Design review of a minibinder against an Abiotrophia defectiva HEPN domain protein

The binder covered a mostly helical face of the HEPN domain protein from Abiotrophia defectiva. That surface combined a hydrophobic patch, a stretch of small polar side chains and a helix rich in acidic residues. Every structure here was modelled, and each effect on binding came from a computed assessment of the interface, with no experiment behind it.

Target sequence: MYMYQWDNNERIAGRLFDIADKAGNDSGLKDGAERAAIGRLYYACYNMANDIVLNHFIYRENIPQFNGGSHERTINALSSCPTHGYSEEEIAKIIDELIDLKGYRHHADYIKRSPISEDEIKIAKELYESLRLKLFNF

Starting binder, 82 residues: GPESFKEAITSVLKDIRQVVESFERGDDTDSLLERLRSVQKALADLSSSVDGAPRDYRRFYDNSKSAAAILIKKVEERKAAE

Structure prediction before any mutation:
């Protein structure tokens, strides 16, 4: 498996969480940094998934033939990619976790009436940690 | 039943992934097409059960149809070039 450029997103997410932790009373900076960090966690995982799918030449020009929106098509294509020993149930779980994390990224990017809660941040981080290992070993 | 649908889709997904591996190894195109016809038949046999299936497995059914179609085209392109 190639080492992918997605590791920059992980490093940036870490720095953004540090900014949020040090924001003090600046709740706007804290929320903005946390939202940006969640986006970076998602892109780190999405880029890993995209590289897995595009490693197989049969999919390079054909991702649009999978059902869903742009990113969801790539995520769904994982269901049909060879894997290094994952069961069908484990692959389904990876897909579900990616879709969940995509939802948290959608909240962070577009839903401004509801701030990102501490629970959402905790869950997004847990999904990221689970996914990075599973995708690295795909 | 729902367990039967899950088992069938799980088997289809496994077959598709194995065909991808075999295609990339350069395995025999006629053998690959025969396996893919079996996959398409399995999916066709499941078509009447899809609406009653859990949402995740309906998604896998759709994904499997897309993947099988892609693979068939790729195998046929290779066969035509042989």
């Amino acid at each position: 498996m190639y080492m992918y450029q997605w590791d920059n997103n992980e490093r940036i997410a870490g720095r953004l969480f540090d900014i949020a932790d040090k924001a003090g009373n600046d709740s706007g900076l804290k929320d903005g940094a946390e939202r940006a960090a969640i986006g970076r966690l998602y892109y780190a995982c999405y880029n890993m998934a995209n590289d897995i799918v595009l490693n197989h030449f049969i999919y390079r020009e054909n991702i649009p033939q999978f059902n869903g929106g742009s990113h969801e098509r790539t995520i769904n294509a994982l269901s049909s990619c060879p894997t290094h020993g994952y069961s069908e149930e484990e692959i389904a779980k990876i897909i579900d976790e990616l879709i969940d994390l995509k939802g948290y990224r959608h909240h962070a990017d577009y839903i401004k009436r509801s701030p990102i809660s501490e629970d959402e941040i905790k869950i997004a981080k847990e999904l990221y940690e689970s996914l990075r290992l599973k995708l690295f070993n795909f | 039943g729902p367990e039967s649908f899950k088992e069938a889709i799980t088997s289809v997904l496994k077959d598709i992934r194995q065909v991808v591996e075999s295609f990339e190894r350069g395995d025999d195109t006629d053998s690959l097409l025969e396996r893919l016809r079996s996959v398409q038949k399995a999916l066709a046999d499941l078509s009447s059960s899809v609406d009653g299936a859990p949402r995740d497995y309906r998604r896998f059914y759709d994904n499997s149809k897309s993947a099988a179609a892609i693979l068939i085209k790729k195998v046929e392109e290779r066969k035509a070039a042989e």

The binder's helix 1 lay against target S79 to P82 and E88, and reached H56. Its helix 3 covered target I58, Y59 and F66, and extended past N76 to A92 and D96. Each round was built on the running best and compared with it.

Round 1 tried R17E and A67E, and computed binding went down sharply. Binder R17, in helix 1, had formed a salt bridge with target E88 and a hydrogen bond to the S79 backbone, while A67, in helix 3, grazed target Y59, F66 and S80. The variant could not be placed reliably. Charge repulsion at 17 or a partly buried acid at 67 could have been responsible.

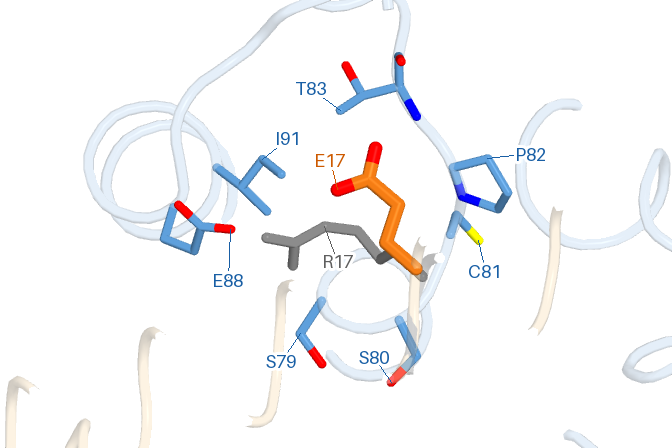
R17E overlaid on the earlier pose, with the old side chain gray, the new one orange and target residues, including S79 and E88, blue. These views use one predicted model apiece and draw its polar contacts as dashes; a bond that most other predictions lack is treated as absent in the text.

In round 2, T10L and K74L were predicted to strengthen binding, and both were carried forward. In helix 1, L10 kept threonine's contact with target E88 and added E89. In helix 3, L74 stayed against target I58 but gave up lysine's salt bridge to E61. Leucine plausibly suited that hydrophobic neighbor, though neither substitution was tested alone. Elsewhere, binder K14 and F60 gained contacts with target E88 and I95 respectively, while binder I16 left target S80 and binder R59 lost its bridge to D96.

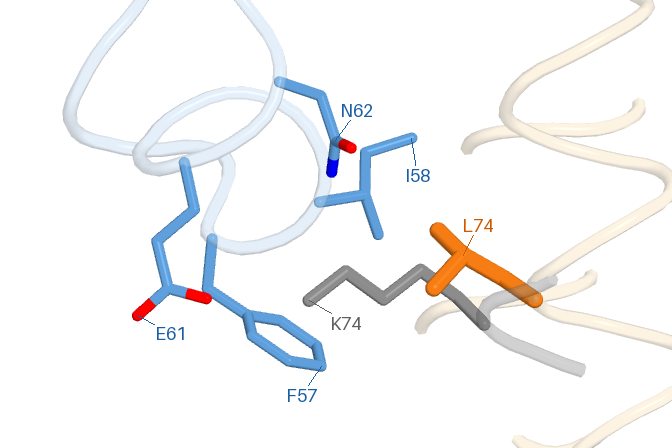
K74L with target I58, E61 and N62.

Round 3 paired K14L with R17E and was expected to hurt badly. Both original helix 1 residues had touched target E88, and no dependable binding mode remained. Trading two positive side chains for a neutral and a negative one probably sat poorly beside that acid.

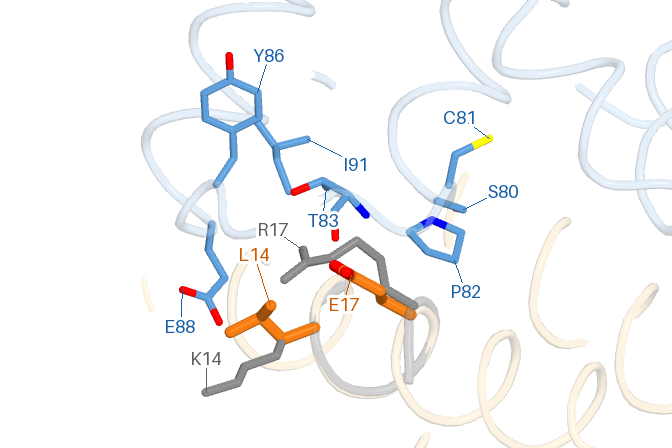
R17E and K14L overlaid on the earlier pose, near target P82, E88 and I91.

R17W and E24Y, in round 4, were predicted to weaken binding greatly. They removed binder R17's bridge to target E88 and the helix 1 glutamate that hydrogen-bonded to target H56. The aromatic rings may have been poor stand-ins for those polar groups, but their own contacts could not be established.

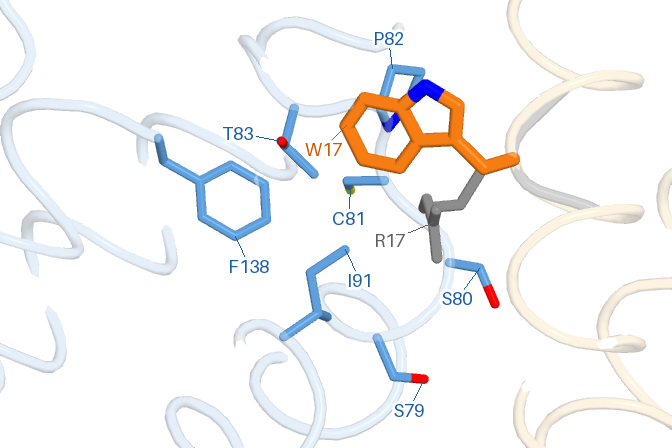
R17W overlaid on the earlier pose, near target S80, P82 and I91.

Round 5 introduced K14H and E24Q, and computed binding fell steeply. Binder K14 had rested against target E88, and binder E24 against H56. The variant's position was uncertain, although glutamine can still form hydrogen bonds, so charge may have mattered at either site.

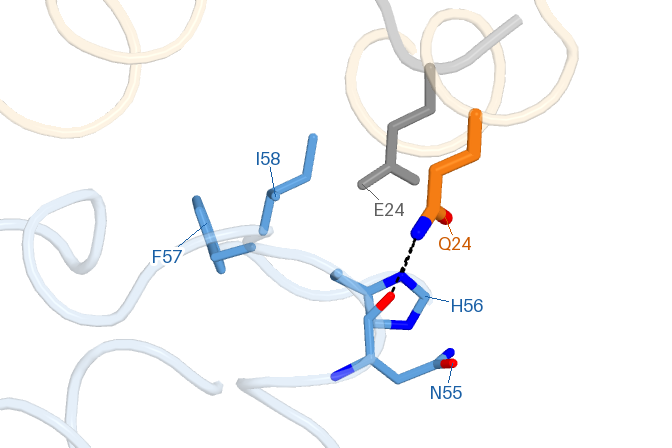
E24Q with target H56, F57 and I58.

Round 6 made E21A and E76T, which were expected to help and joined the running best. In helix 1, A21 touched target P82 as the glutamate had, while binder position 76, in helix 3, had no lasting target contact before or after. Binder L10 lost its contact with target E89. These contacts did not explain the gain, though shedding negative charge may have suited an acidic surface.

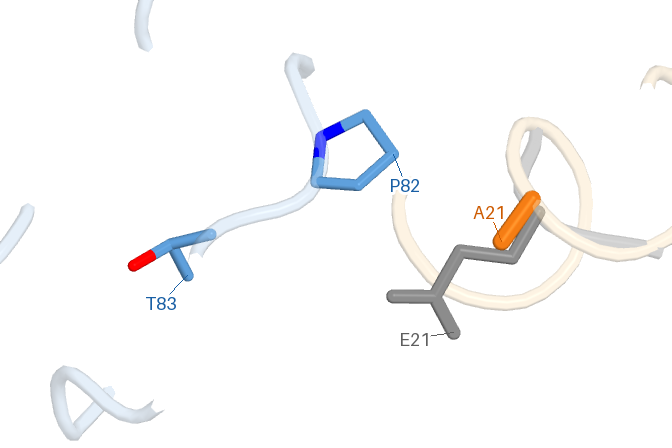
E21A with target P82 and T83.

In round 7, E24L and L74Y were predicted to destabilize the complex severely. Leucine could not keep binder E24's hydrogen bond to target H56, and tyrosine may have been too bulky where L74 had met target I58. No trustworthy arrangement emerged to show the new contacts.

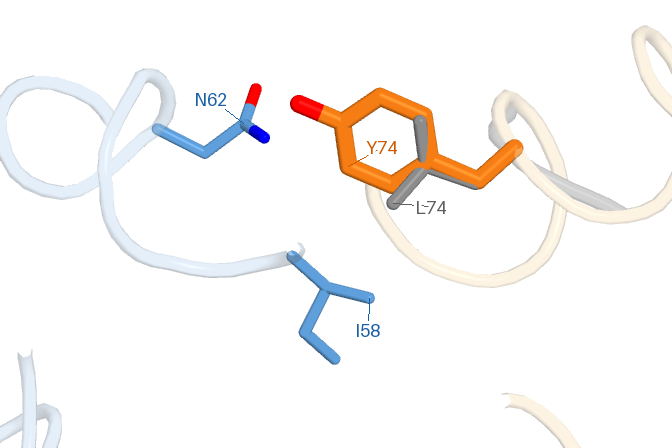
L74Y overlaid on the earlier pose, near target I58 and N62.

D56Q and L71K, both in helix 3, sent computed binding far down in round 8. Binder D56 had sat near the like charge of target D96, and binder L71 against I58. The variant's placement was unresolved, but a lysine at the hydrophobic patch may have outweighed any relief from neutralizing position 56.

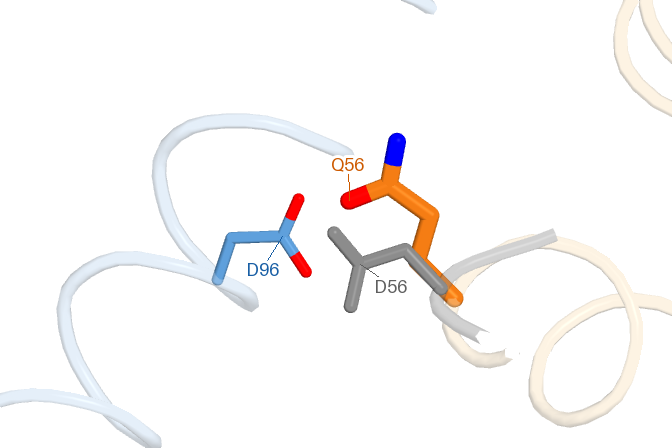
D56Q with target D96.

Round 9 tested E24H and F60Y, a pair predicted to weaken binding by a wide margin. Binder E24 had contacted target H56 and F57, while F60, in helix 3, lay on target A92 and I95. The model settled on no clear complex. A hydroxyl on that nonpolar spot or a disturbed hydrogen bond to H56 could have contributed.

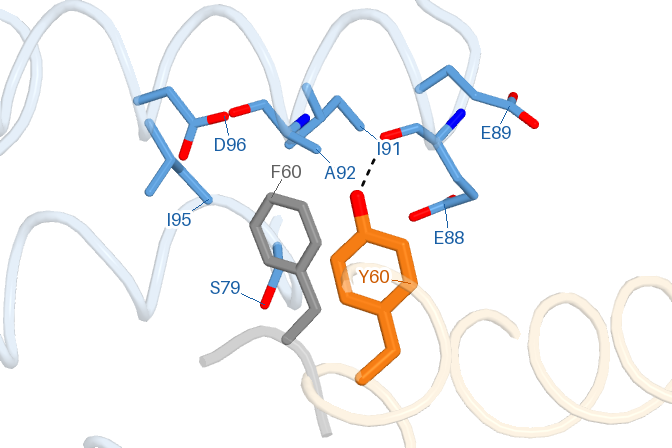
F60Y with target S79, A92 and I95.

K14T and L71W followed in round 10 and were expected to hurt greatly. Threonine was probably too short to reach target E88 as binder K14 had, and tryptophan may have crowded target I58, where L71 had fitted. Neither idea could be checked, because the binder's location became unclear.

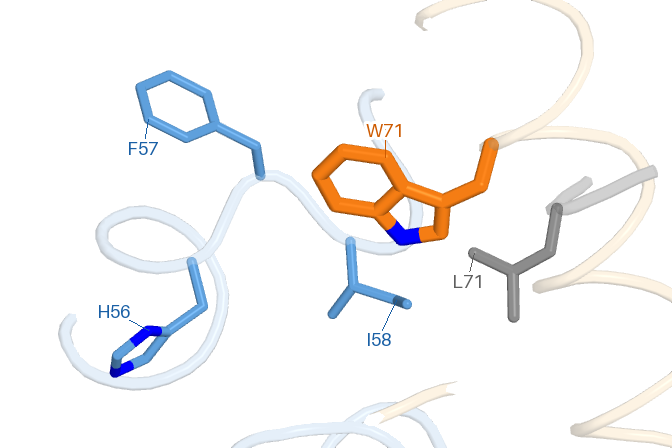
L71W with target H56, F57 and I58.

With R17W and I70K in round 11, computed binding dropped heavily. Binder I70, in helix 3, had nestled among target Y59, N62, Q65 and F66, a partly aromatic site likely to disfavor a charge. The arginine that bridged to target E88 was also gone, and the variant had no reliable placement.

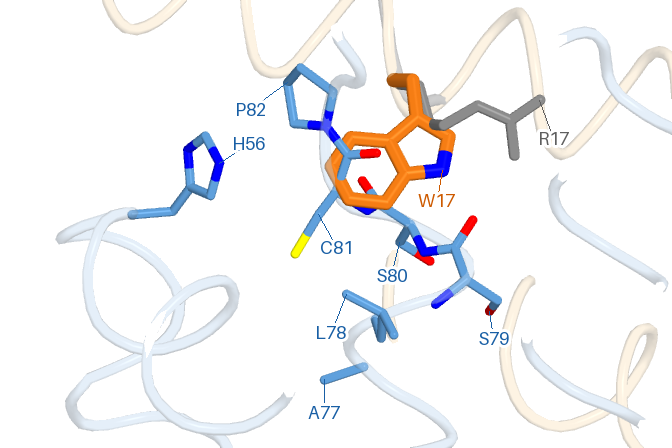
R17W overlaid on the earlier pose, near target S79, S80 and P82.

Round 12 combined K6E and L71V and was predicted to destabilize the complex greatly. Binder K6, in helix 1, had only brushed target E89, but a glutamate there might have been repelled. Valine might also have fallen short of target I58, which L71 had reached. The new contacts remained undetermined.

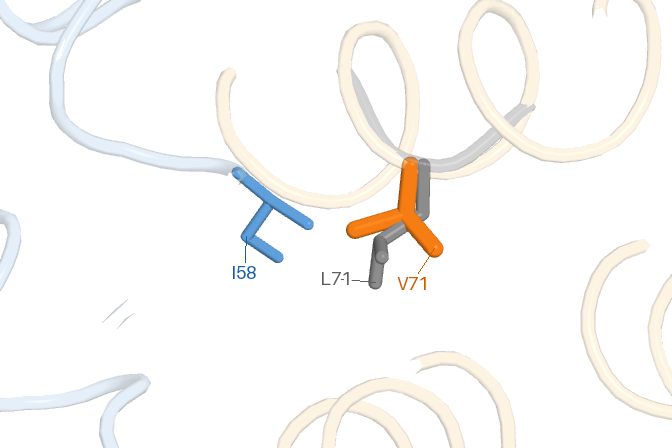
L71V overlaid on the earlier pose, near target I58.

Round 13 brought V19L and D56R, and computed binding went up, making this variant the running best. Where binder D56 had faced the like charge of target D96, R56 formed salt bridges with E89 and D96 and leaned on A92. Binder position 19, in helix 1, made no persistent target contact in either form, and binder A21 lost touch with target P82. The charge reversal was the likelier cause, although it was not isolated.

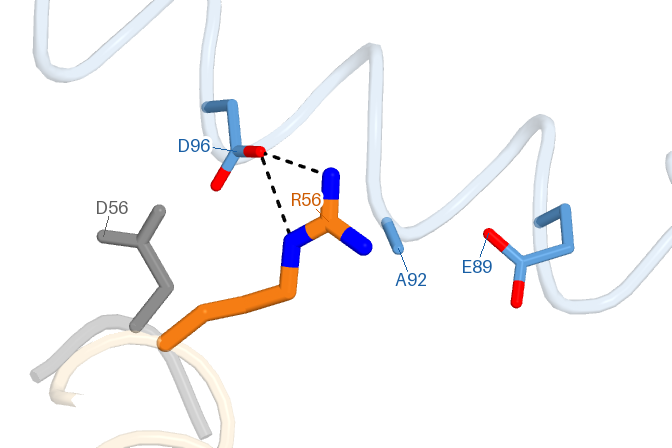
D56R with target E89, A92 and D96.

L10F and R17Y, in round 14, were predicted to weaken binding sharply. Binder L10 and R17 had both met target E88, and the variant could not be positioned with confidence. Tyrosine could not replace the salt bridge, and phenylalanine may have added unwelcome bulk nearby.

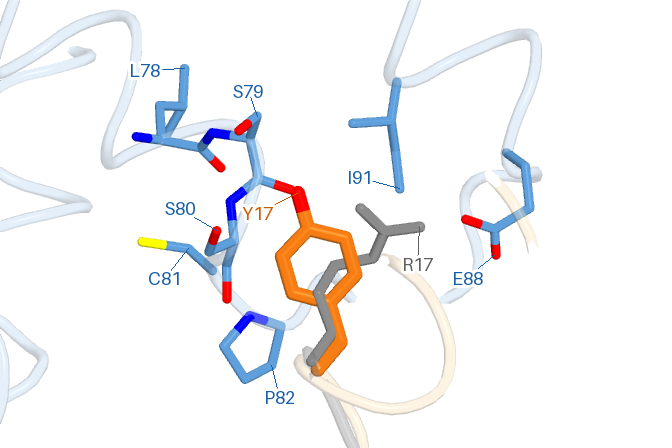
R17Y overlaid on the earlier pose, near target S79, E88 and I91.

In round 15, R59E and A67I were expected to hurt severely. Binder R59, in helix 3, had by then bridged to target E72, hydrogen-bonded to N76 and touched I99, whereas E59 set a like charge beside E72. Binder I67 added target Y59 to alanine's contact with F66. Elsewhere, binder R55 bridged to E72 and binder L13 and R17 settled against target S79, but binder D62 and N63 lost hydrogen bonds and R56 left target A92. The losses around position 59 seemed to outweigh the gains.

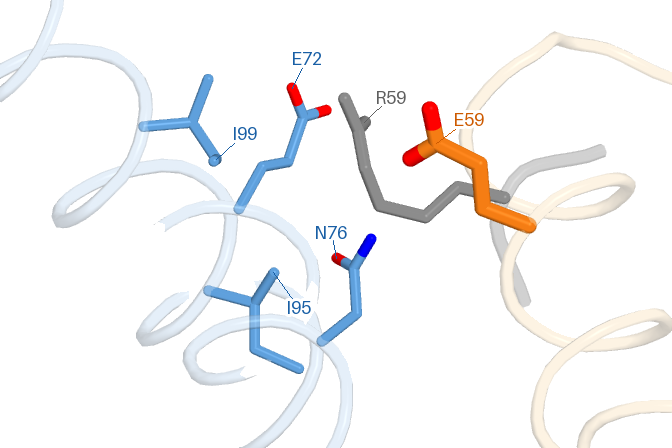
R59E with target E72, N76 and I99.

Round 16 tried R17I and F60V, and computed binding fell a long way. Binder R17 had spanned target S79 to P82, E88 and I91, and binder F60 had covered S79, A92 and I95. The shorter branched side chains probably could not fill those sites, and no credible bound arrangement was found.

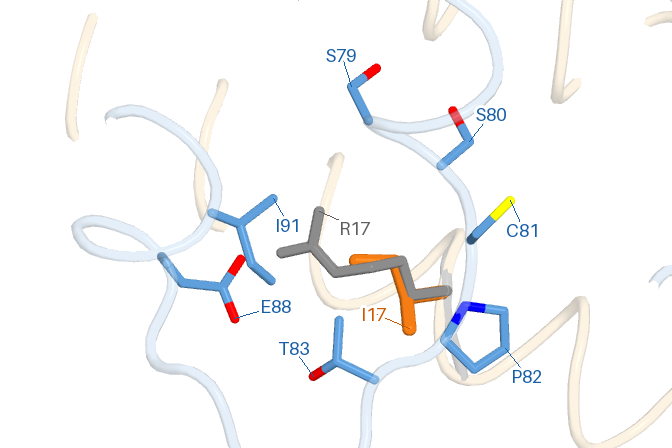
R17I overlaid on the earlier pose, near target S79, P82 and E88.

R59A and D62G, in round 17, were predicted to destabilize the complex markedly. Binder A59 kept none of arginine's contacts with target E72, N76 and I99. Further along helix 3, G62 only skimmed target N67, to which aspartate had hydrogen-bonded, and binder R56 again left target A92. The lost polar contacts were a likely cause, and glycine may also have loosened the helix.

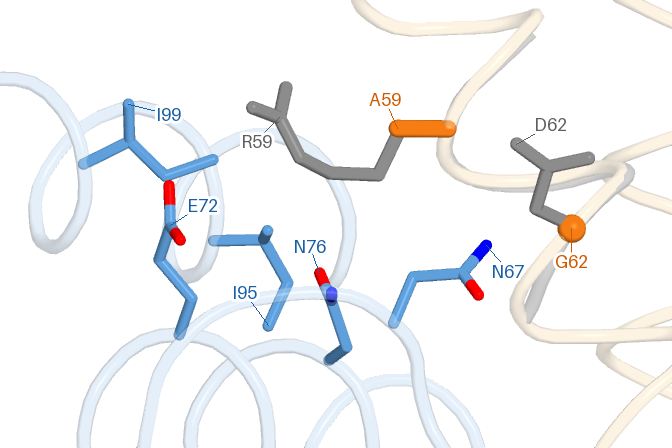
R59A and D62G with target N67, E72, N76 and I99.

The best design overall came from round 13 and carried T10L, V19L, E21A, D56R, K74L and E76T. Its predicted binding was far stronger than that of the starting binder, and its interface was modelled with confidence.

Final sequence: GPESFKEAILSVLKDIRQLVASFERGDDTDSLLERLRSVQKALADLSSSVDGAPRRYRRFYDNSKSAAAILIKLVTERKAAE

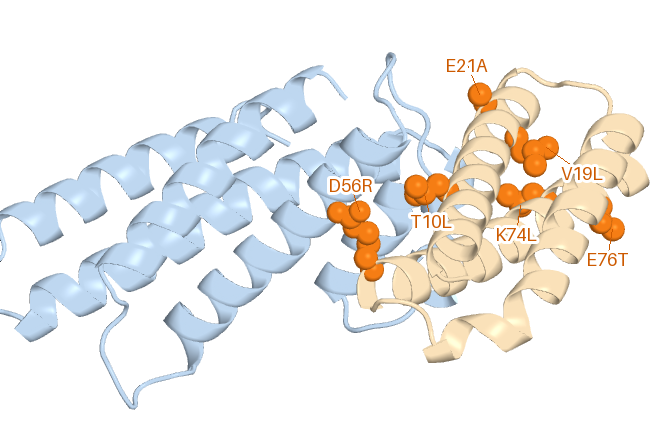
The whole final complex, with the target pale blue, the binder pale orange and side chains that differ from the start as orange spheres.

The predictions favored positive binder side chains facing the target's acids: R17 at E88, with K14 alongside, R56 at E89 and D96, and R59 at E72. They favored nonpolar binder residues V20, F23, I70, L71 and L74 over the target's I58, Y59 and F66 patch, with a small A67 beside them and binder F60 on target A92 and I95. Hydrogen bonds from binder E24, D62, N63 and S66 to target H56, N67, N76 and Q65, respectively, completed the interface.

Because substitutions came in pairs, the needs of single positions remained inferences. Every variant that replaced binder K14, R17, E24, R59, F60 or L71 had much weaker computed binding. The predictions therefore favored keeping those residues, and avoiding acids opposite target E72, E88 or D96 and lysines at binder positions 70 and 71.